# Reading a minibinder's interface with YncA, one step at a time

The surface this binder covers on YncA, an N-acyltransferase from Corynebacterium, is a patchwork of two helix ends, some strand residues and the loops nearby. It offers aromatic rings, charged side chains and exposed backbone. The binder, a 75-residue miniprotein, meets it with its first two helices and the loop between them.

Target sequence: MHIRQALESDAAAIARIFNHAIETGIASWLPEPVSVSNRLNWIRTHAAFVAEEDGVVLGFAGFGPWKTSPAYRFTVEDSVYIGPEAAGKGVGFALMSTLIDVARSDGYRRMVASIEAGNEASIALHRKCGFEPIGIMPGVGEKWGRELDLSVWMKRLTDL

Starting binder: MSRREKLERISELGFERFGGNAVLHRAFRRAGRAFAEGKITAEEFLERVRKIADASDEEMEAFIRRLREVLEEAQ

Modelled complex:
């Protein structure tokens, strides 16, 4: 398994993994699956990476702007999704390690993760990567008629 | 305007222009760091910025002029 920059030709594999998460859980709060074109646009606008093994995409991750005000210009937000066949292979840690290294190298200062509060796997992954809990925003999301709580995590990329 | 203040303003303008697209904003960040660290000149920085987006259009040239004005501001 190795981590590489996402290519536009990965859009279908990324969409498959993302749509599985949309359709089977609350890791994504989107109500409906997205098109391949949606993920192609995501690749074109985010710092995007895939984990692959023997030509098969196992997971993807990326970062982009956290908020639009220039005051937040040094802060990025990550997302990471692991295909169901790849659970337990260290794929999430490898992807997140790459995101962190790239963001630090580009001069960003903070990485924010917005994680559904019951998503223990994502929380454990981010904690392992050195993210610290900031707080929980109760009831700010909704999916399938349920209110969802947002757990906010942050990692310092620099000491400055 | 001090050098620190110029660098901060350049960084804000870059985010206003490119902040909605991390691919473009990362490229701006790399060019800005090289300039801030003295590895490239102001003109080399501006040329790298011109190449970030594939649109050598009126908006890009206006943006380059705005960056140059900040870099050259004395009083």

All structures and binding outcomes here are computer predictions, not measurements. Each step mutates the baseline, the best design so far, and is compared with it.

## 1. R26H

Does R26H weaken binding? Yes, the prediction is far worse. In the binder's second helix, Arg26 lies against the target's Ala47, Phe63 and Tyr108 and forms a salt bridge with Asp106. With histidine, no reliable pose emerges. The shorter, mostly neutral ring probably cannot span that surface and still reach the acid.

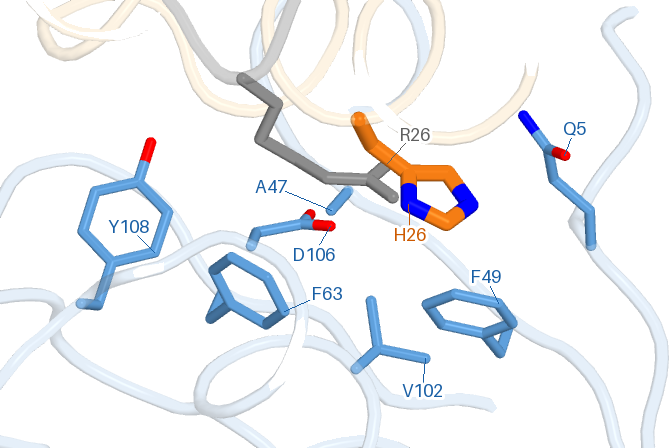
R26H near Ala47, Phe63, Asp106 and Tyr108, with the old side chain gray, the new one orange and target residues blue. In every panel, a dashed line is a polar contact in that particular model; the description keeps to bonds found in a majority of the models.

## 2. F15K

Before F15K goes on the order sheet, does it hurt? Yes, predicted binding suffers badly. Phe15, in the binder's first helix, rests on the target loop at Thr68, Ser69, Pro70 and Arg73. The lysine variant has no dependable placement, plausibly because it trades a broad ring for a positive charge near Arg73.

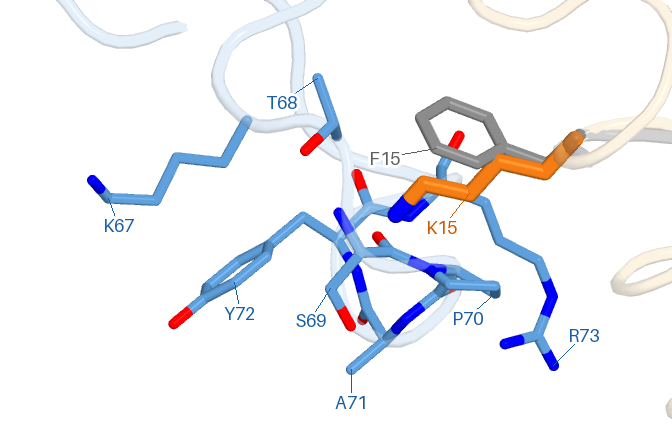
F15K laid onto the earlier pose, beside the target loop from Lys67 to Arg73.

## 3. H25I

Is H25I an improvement? No, it is a large predicted regression. The binder's His25, in helix 2, both touches and hydrogen-bonds to the target's Tyr108. Isoleucine cannot make that bond, which may be why the complex becomes uncertain.

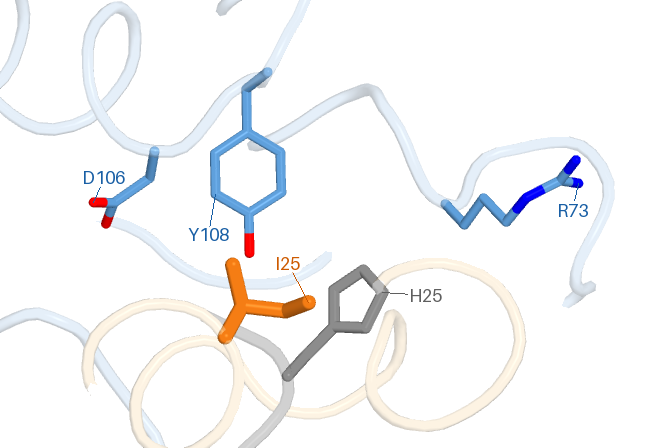
H25I with the target's Arg73, Asp106 and Tyr108.

## 4. V23M

What is the predicted effect of V23M? Negative. Early in helix 2, the binder's Val23 sits against the target's Thr45 and His46. Methionine leaves the pose unresolved, so the cause is unclear, though a longer chain may not fit here.

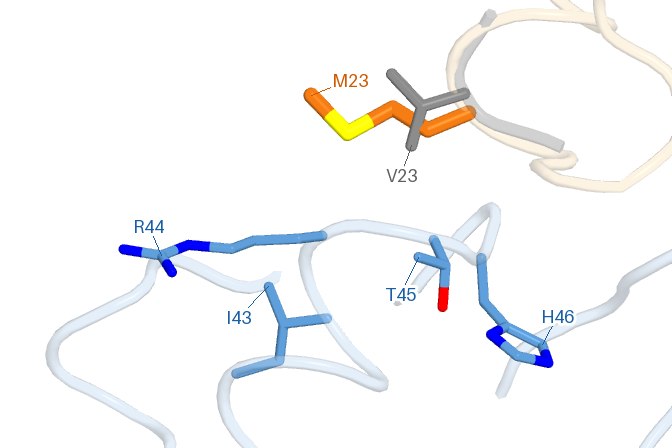
V23M beside target residues Ile43 to His46.

## 5. A22S

Does A22S weaken binding? Yes, in the model it does. The binder's Ala22 starts helix 2, touching the target's His46 and making a backbone-to-backbone hydrogen bond with Thr45. Serine keeps that backbone, yet gives no trustworthy pose. Its hydroxyl may be unwelcome in a spot that prefers nonpolar atoms.

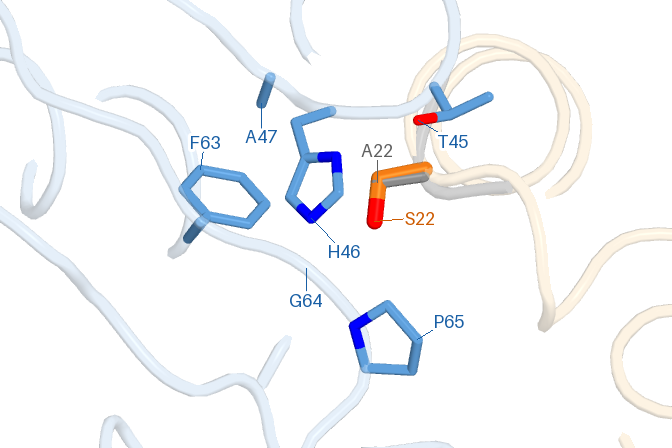
A22S near the target's Thr45, His46 and Phe63.

## 6. E8D

Would ordering E8D cost us anything? No, it is predicted to be essentially neutral. Either acid at this helix 1 position only grazes the target's Arg73. The binder's Glu12 gains a salt bridge to that arginine without apparent benefit, and the baseline stays.

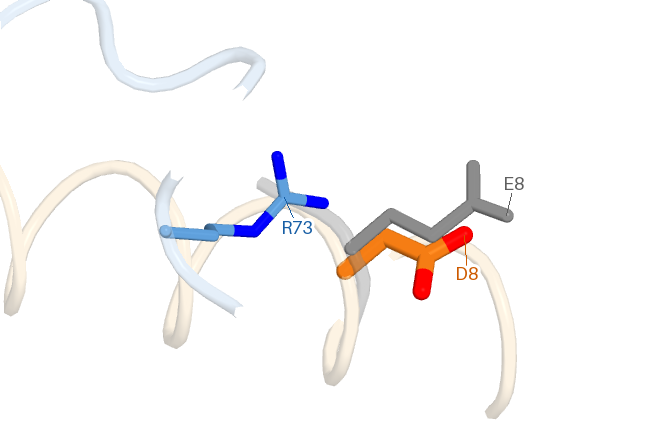
E8D and the target's Arg73.

## 7. R26V

Does R26V represent an improvement? No, computed binding falls sharply, and no convincing pose remains. Valine is much too short to reproduce Arg26's reach across the target's Phe63 and Tyr108, and has nothing polar to offer Asp106. Either shortfall could matter.

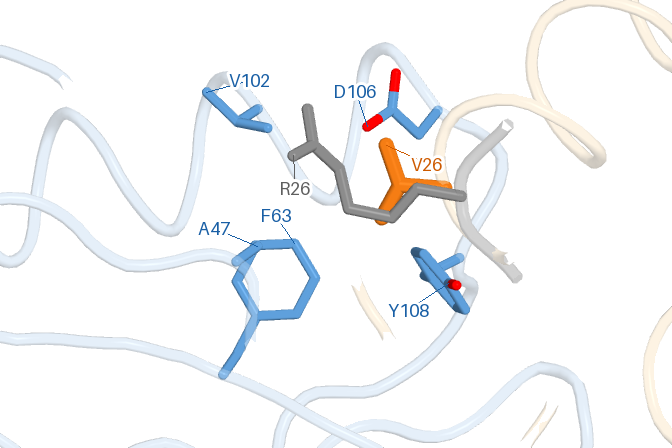
R26V with the target's Ala47, Phe63, Asp106 and Tyr108.

## 8. F15V/R30Y

What does F15V/R30Y do to predicted binding? It lowers it greatly. Valine removes the binder's ring from the target's Pro70 loop, while tyrosine removes the salt bridge from Arg30, in helix 2, to the target's Asp106. The pose is unreliable, and the blame cannot be divided between the mutations.

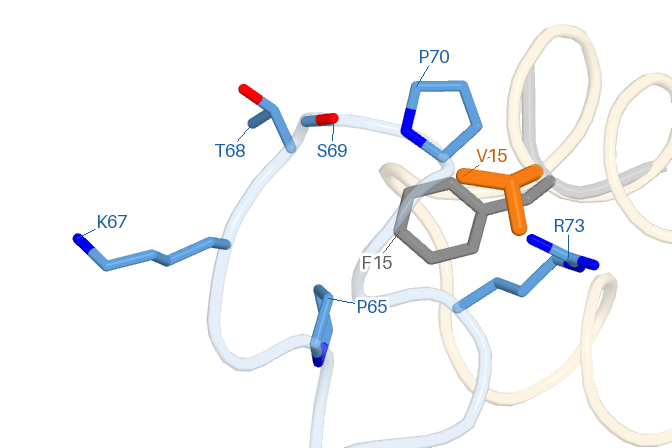
F15V laid onto the earlier pose, near the target's Thr68, Ser69, Pro70 and Arg73.

## 9. E12P

Does E12P weaken binding? No, predicted binding looks unaffected. Proline rests against the target's Arg73 just as the binder's Glu12 does, so the charge seems dispensable. Proline usually strains a helix, and the contacts do not explain why helix 1 tolerates it. The baseline keeps glutamate.

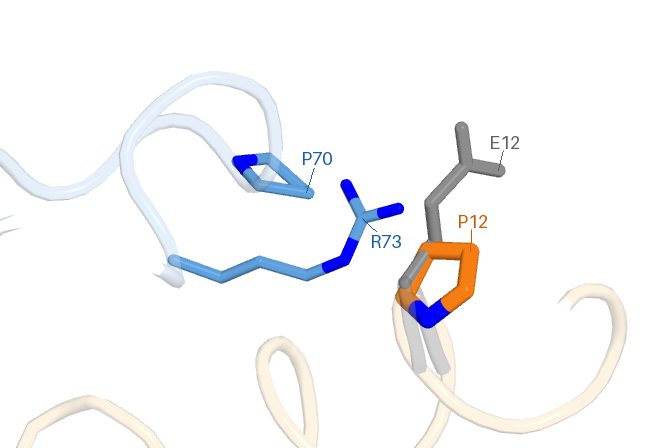
E12P beside the target's Pro70 and Arg73.

## 10. A22M

Before we order A22M, does it hurt? No, it is predicted to help. The binder's Met22 keeps alanine's backbone bond to the target's Thr45 and its contact with His46, then reaches on to Phe63, Gly64, Pro65, Val76 and Tyr108. A flexible, nonpolar chain appears to fill a largely hydrophobic hollow, which also fits serine's poor showing. A22M joins the baseline.

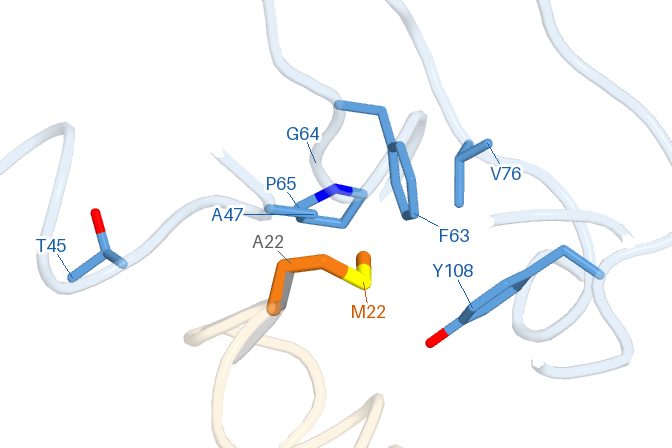
A22M among the target's Phe63, Gly64, Pro65, Val76 and Tyr108.

## 11. Q75E

Is Q75E an improvement? No, modelled binding is neither better nor worse. Neither glutamine nor glutamate at the binder's C-terminus makes lasting contact with the target, and the mutation is not kept.

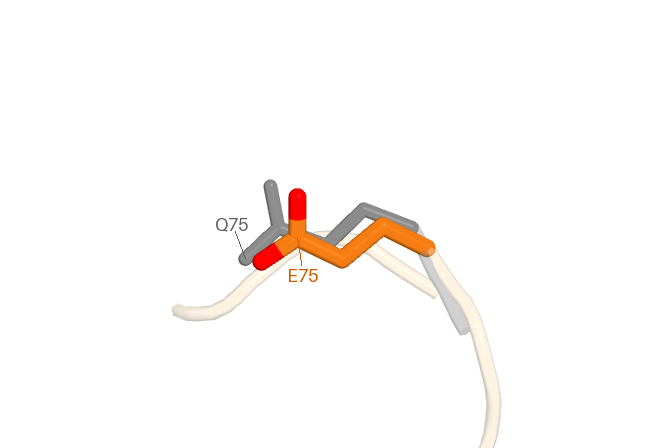
Q75E, with no target residue close enough to draw.

## 12. R29M

What is the predicted effect of R29M? Strongly positive. In helix 2, the binder's Arg29 lies against the target's Phe74 and Tyr108 and hydrogen-bonds to the backbone of Asp106 and Gly107. Methionine gives up those bonds but packs against Phe74, Gly107 and Tyr108. Elsewhere, the binder's Arg33 gains a bond to the target's Arg104 backbone, and its Glu12 leaves Pro70.

A slim, uncharged chain probably suits this aromatic patch better, since burying a charge is costly. R29M is carried forward.

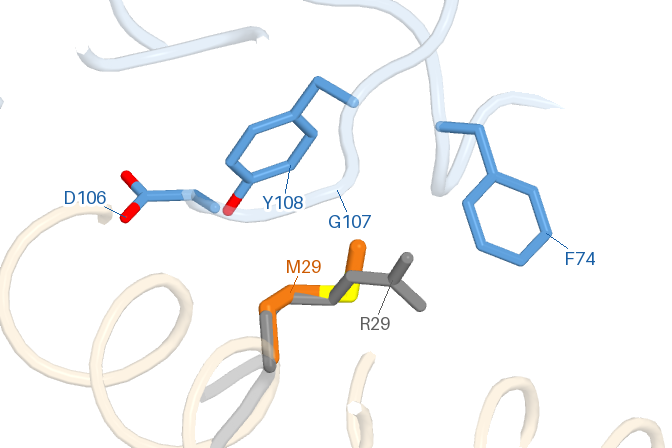
R29M with the target's Phe74, Asp106, Gly107 and Tyr108.

## 13. G32Y/R33K

Does G32Y/R33K weaken binding? No, the model has it strengthening. Further along helix 2, Gly32 has no stable target contact, whereas Tyr32 meets the target's Phe74. Lys33 keeps arginine's hydrogen bond to the target's Ser105 backbone but loses the one to Arg104. The binder's Ser11 and Glu12 also settle against Arg73 and Pro70, respectively.

The new aromatic contact is an appealing explanation, but neither mutation is tested alone. Both enter the baseline.

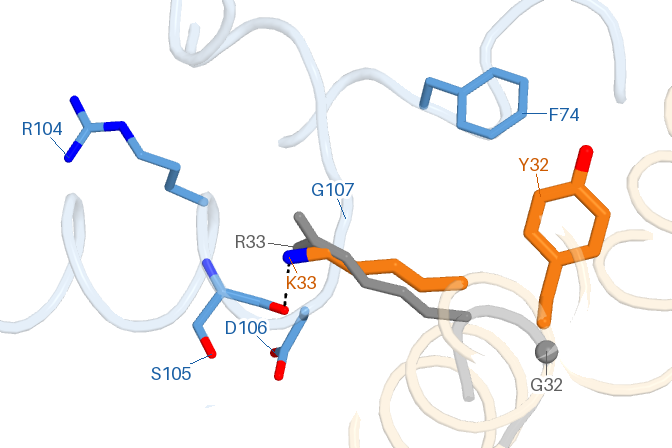
G32Y/R33K near the target's Phe74, Arg104 and Ser105.

## 14. E8D/R26Y

Before E8D/R26Y goes on order, does it do harm? Yes, predicted binding drops steeply, with no credible pose. E8D alone was neutral on an earlier baseline, so suspicion falls on the binder's Tyr26. Its rigid ring probably cannot follow arginine's path past the target's Phe63 to Asp106.

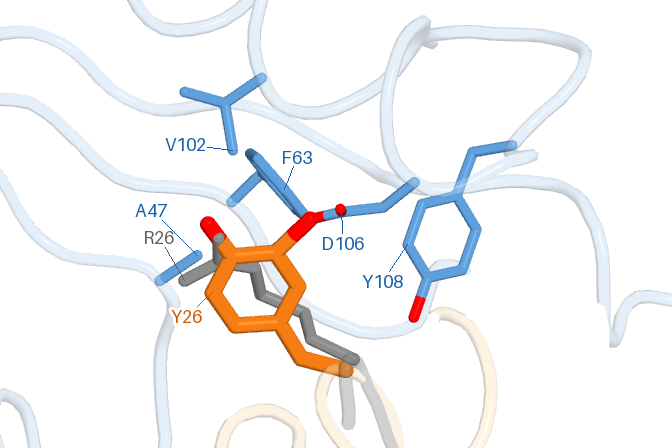
R26Y near the target's Phe63, Asp106 and Tyr108.

## 15. R26I

Does R26I improve on the baseline? No, it is a major predicted setback. The binder adopts a different pose, with Ile26 against the target's His46 and Ala47. Arginine's contacts with Phe63, Asp106 and Tyr108 are gone, suggesting that hydrophobic bulk alone cannot hold this position.

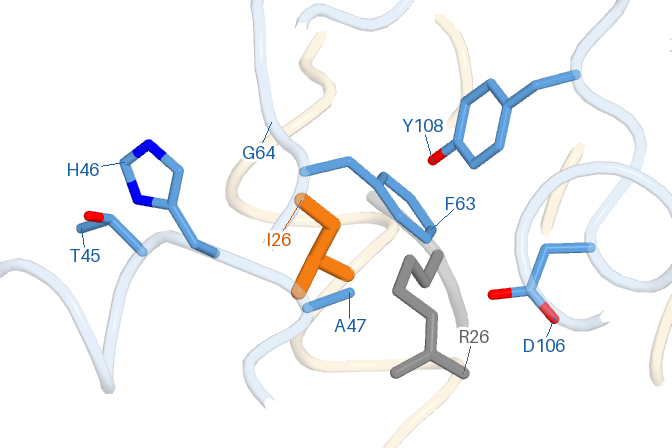
R26I with the target's His46, Ala47, Phe63, Asp106 and Tyr108.

## 16. M29F/R30Y

How does M29F/R30Y affect predicted binding? Very negatively. The binder's Phe29 still touches the target's Phe74 and Tyr108 but loses Gly107. Tyr30 gives up the salt bridge to Asp106 and finds no steady partner. The binder's Tyr32 and Ser11 also stop packing against Phe74 and Arg73, respectively. R30Y features in step 8's decline too, but is never isolated, and the stiffer ring at 29 could contribute.

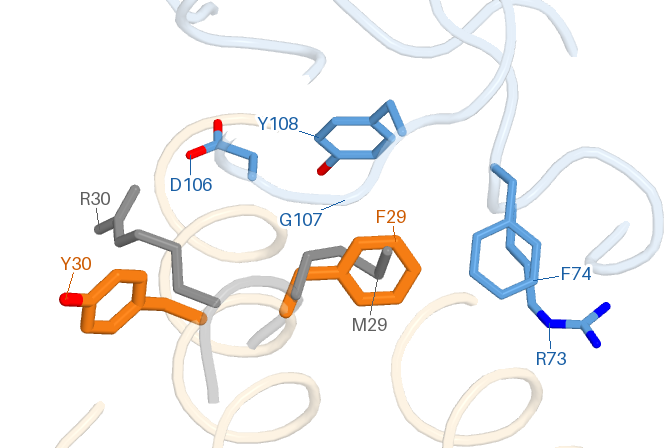
M29F/R30Y near the target's Phe74, Asp106, Gly107 and Tyr108.

## 17. N21Y

Does N21Y weaken binding? Yes, by a wide margin in the prediction. From the loop between the binder's helices, Asn21 hydrogen-bonds to the target's Arg44 backbone and touches Thr45. Tyrosine keeps only the Thr45 contact. The binder's Met22 gains Ala47, but its Val23 loses Thr45, and its Arg26 loses Ala47 and Tyr108. The small amide apparently helps seat helix 2.

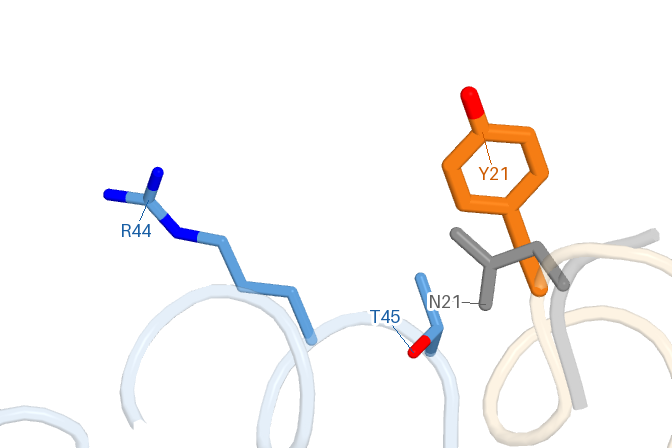
N21Y beside the target's Arg44 and Thr45.

## 18. F15Y/R26Q

Would F15Y/R26Q be a harmful addition to the order? No, it is predicted to be about neutral. The binder's Tyr15 stays on the target's Thr68, Ser69, Pro70 and Arg73, losing Pro65 but adding a hydrogen bond to the Lys67 backbone. Gln26 retains Ala47 and Phe63, loses Tyr108, and swaps the Asp106 salt bridge for a hydrogen bond. The binder's Ser11 no longer packs against Arg73.

Glutamine, like arginine, is unbranched near the backbone and polar at its tip, which may be what position 26 needs. A gain from one mutation could still mask a loss from the other. The baseline stands.

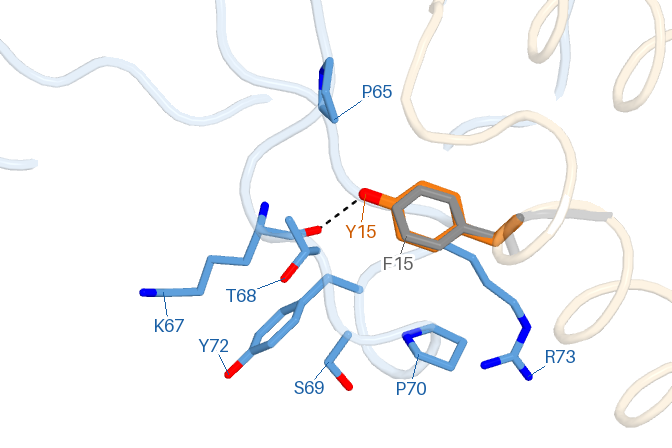
F15Y with the target's Pro65, Lys67, Thr68, Pro70 and Arg73.

## What YncA wants from a binder

The best design carries A22M/R29M/G32Y/R33K. Its interface is confidently modelled, and its predicted binding is far better than at the start.

Final binder: MSRREKLERISELGFERFGGNMVLHRAFMRAYKAFAEGKITAEEFLERVRKIADASDEEMEAFIRRLREVLEEAQ

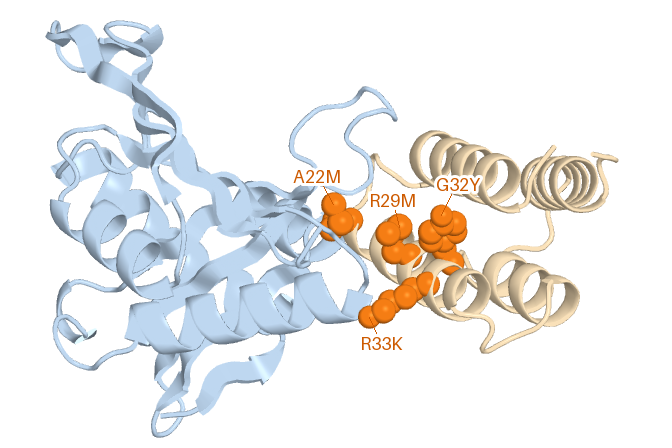
The final complex, with the target pale blue, the binder pale orange and the side chains that differ from the start as orange spheres.

The predictions favor flexible, nonpolar side chains at two binder positions: Met22 in the hollow by the target's Phe63, Pro65 and Val76, and Met29 against Phe74 and Tyr108. Tyr32 and Lys33 are favored as a pair.

Around them, the predictions favor keeping an aromatic ring at 15 for the target's Pro70 loop, Asn21 for the Arg44 backbone, a compact Val23, and His25 for Tyr108. Position 26 appears to need a long, flexible chain with a polar tip for Asp106: arginine, or perhaps glutamine, seen only alongside Tyr15. Arg30 is worth retaining for the same acid, though its evidence comes only from paired mutations.

The mutations tried at 8, 12 and 75 make little predicted difference. The choices to avoid are rings or short, branched chains at 26, lysine at 15, tyrosine at 21, serine at 22, methionine at 23 and isoleucine at 25.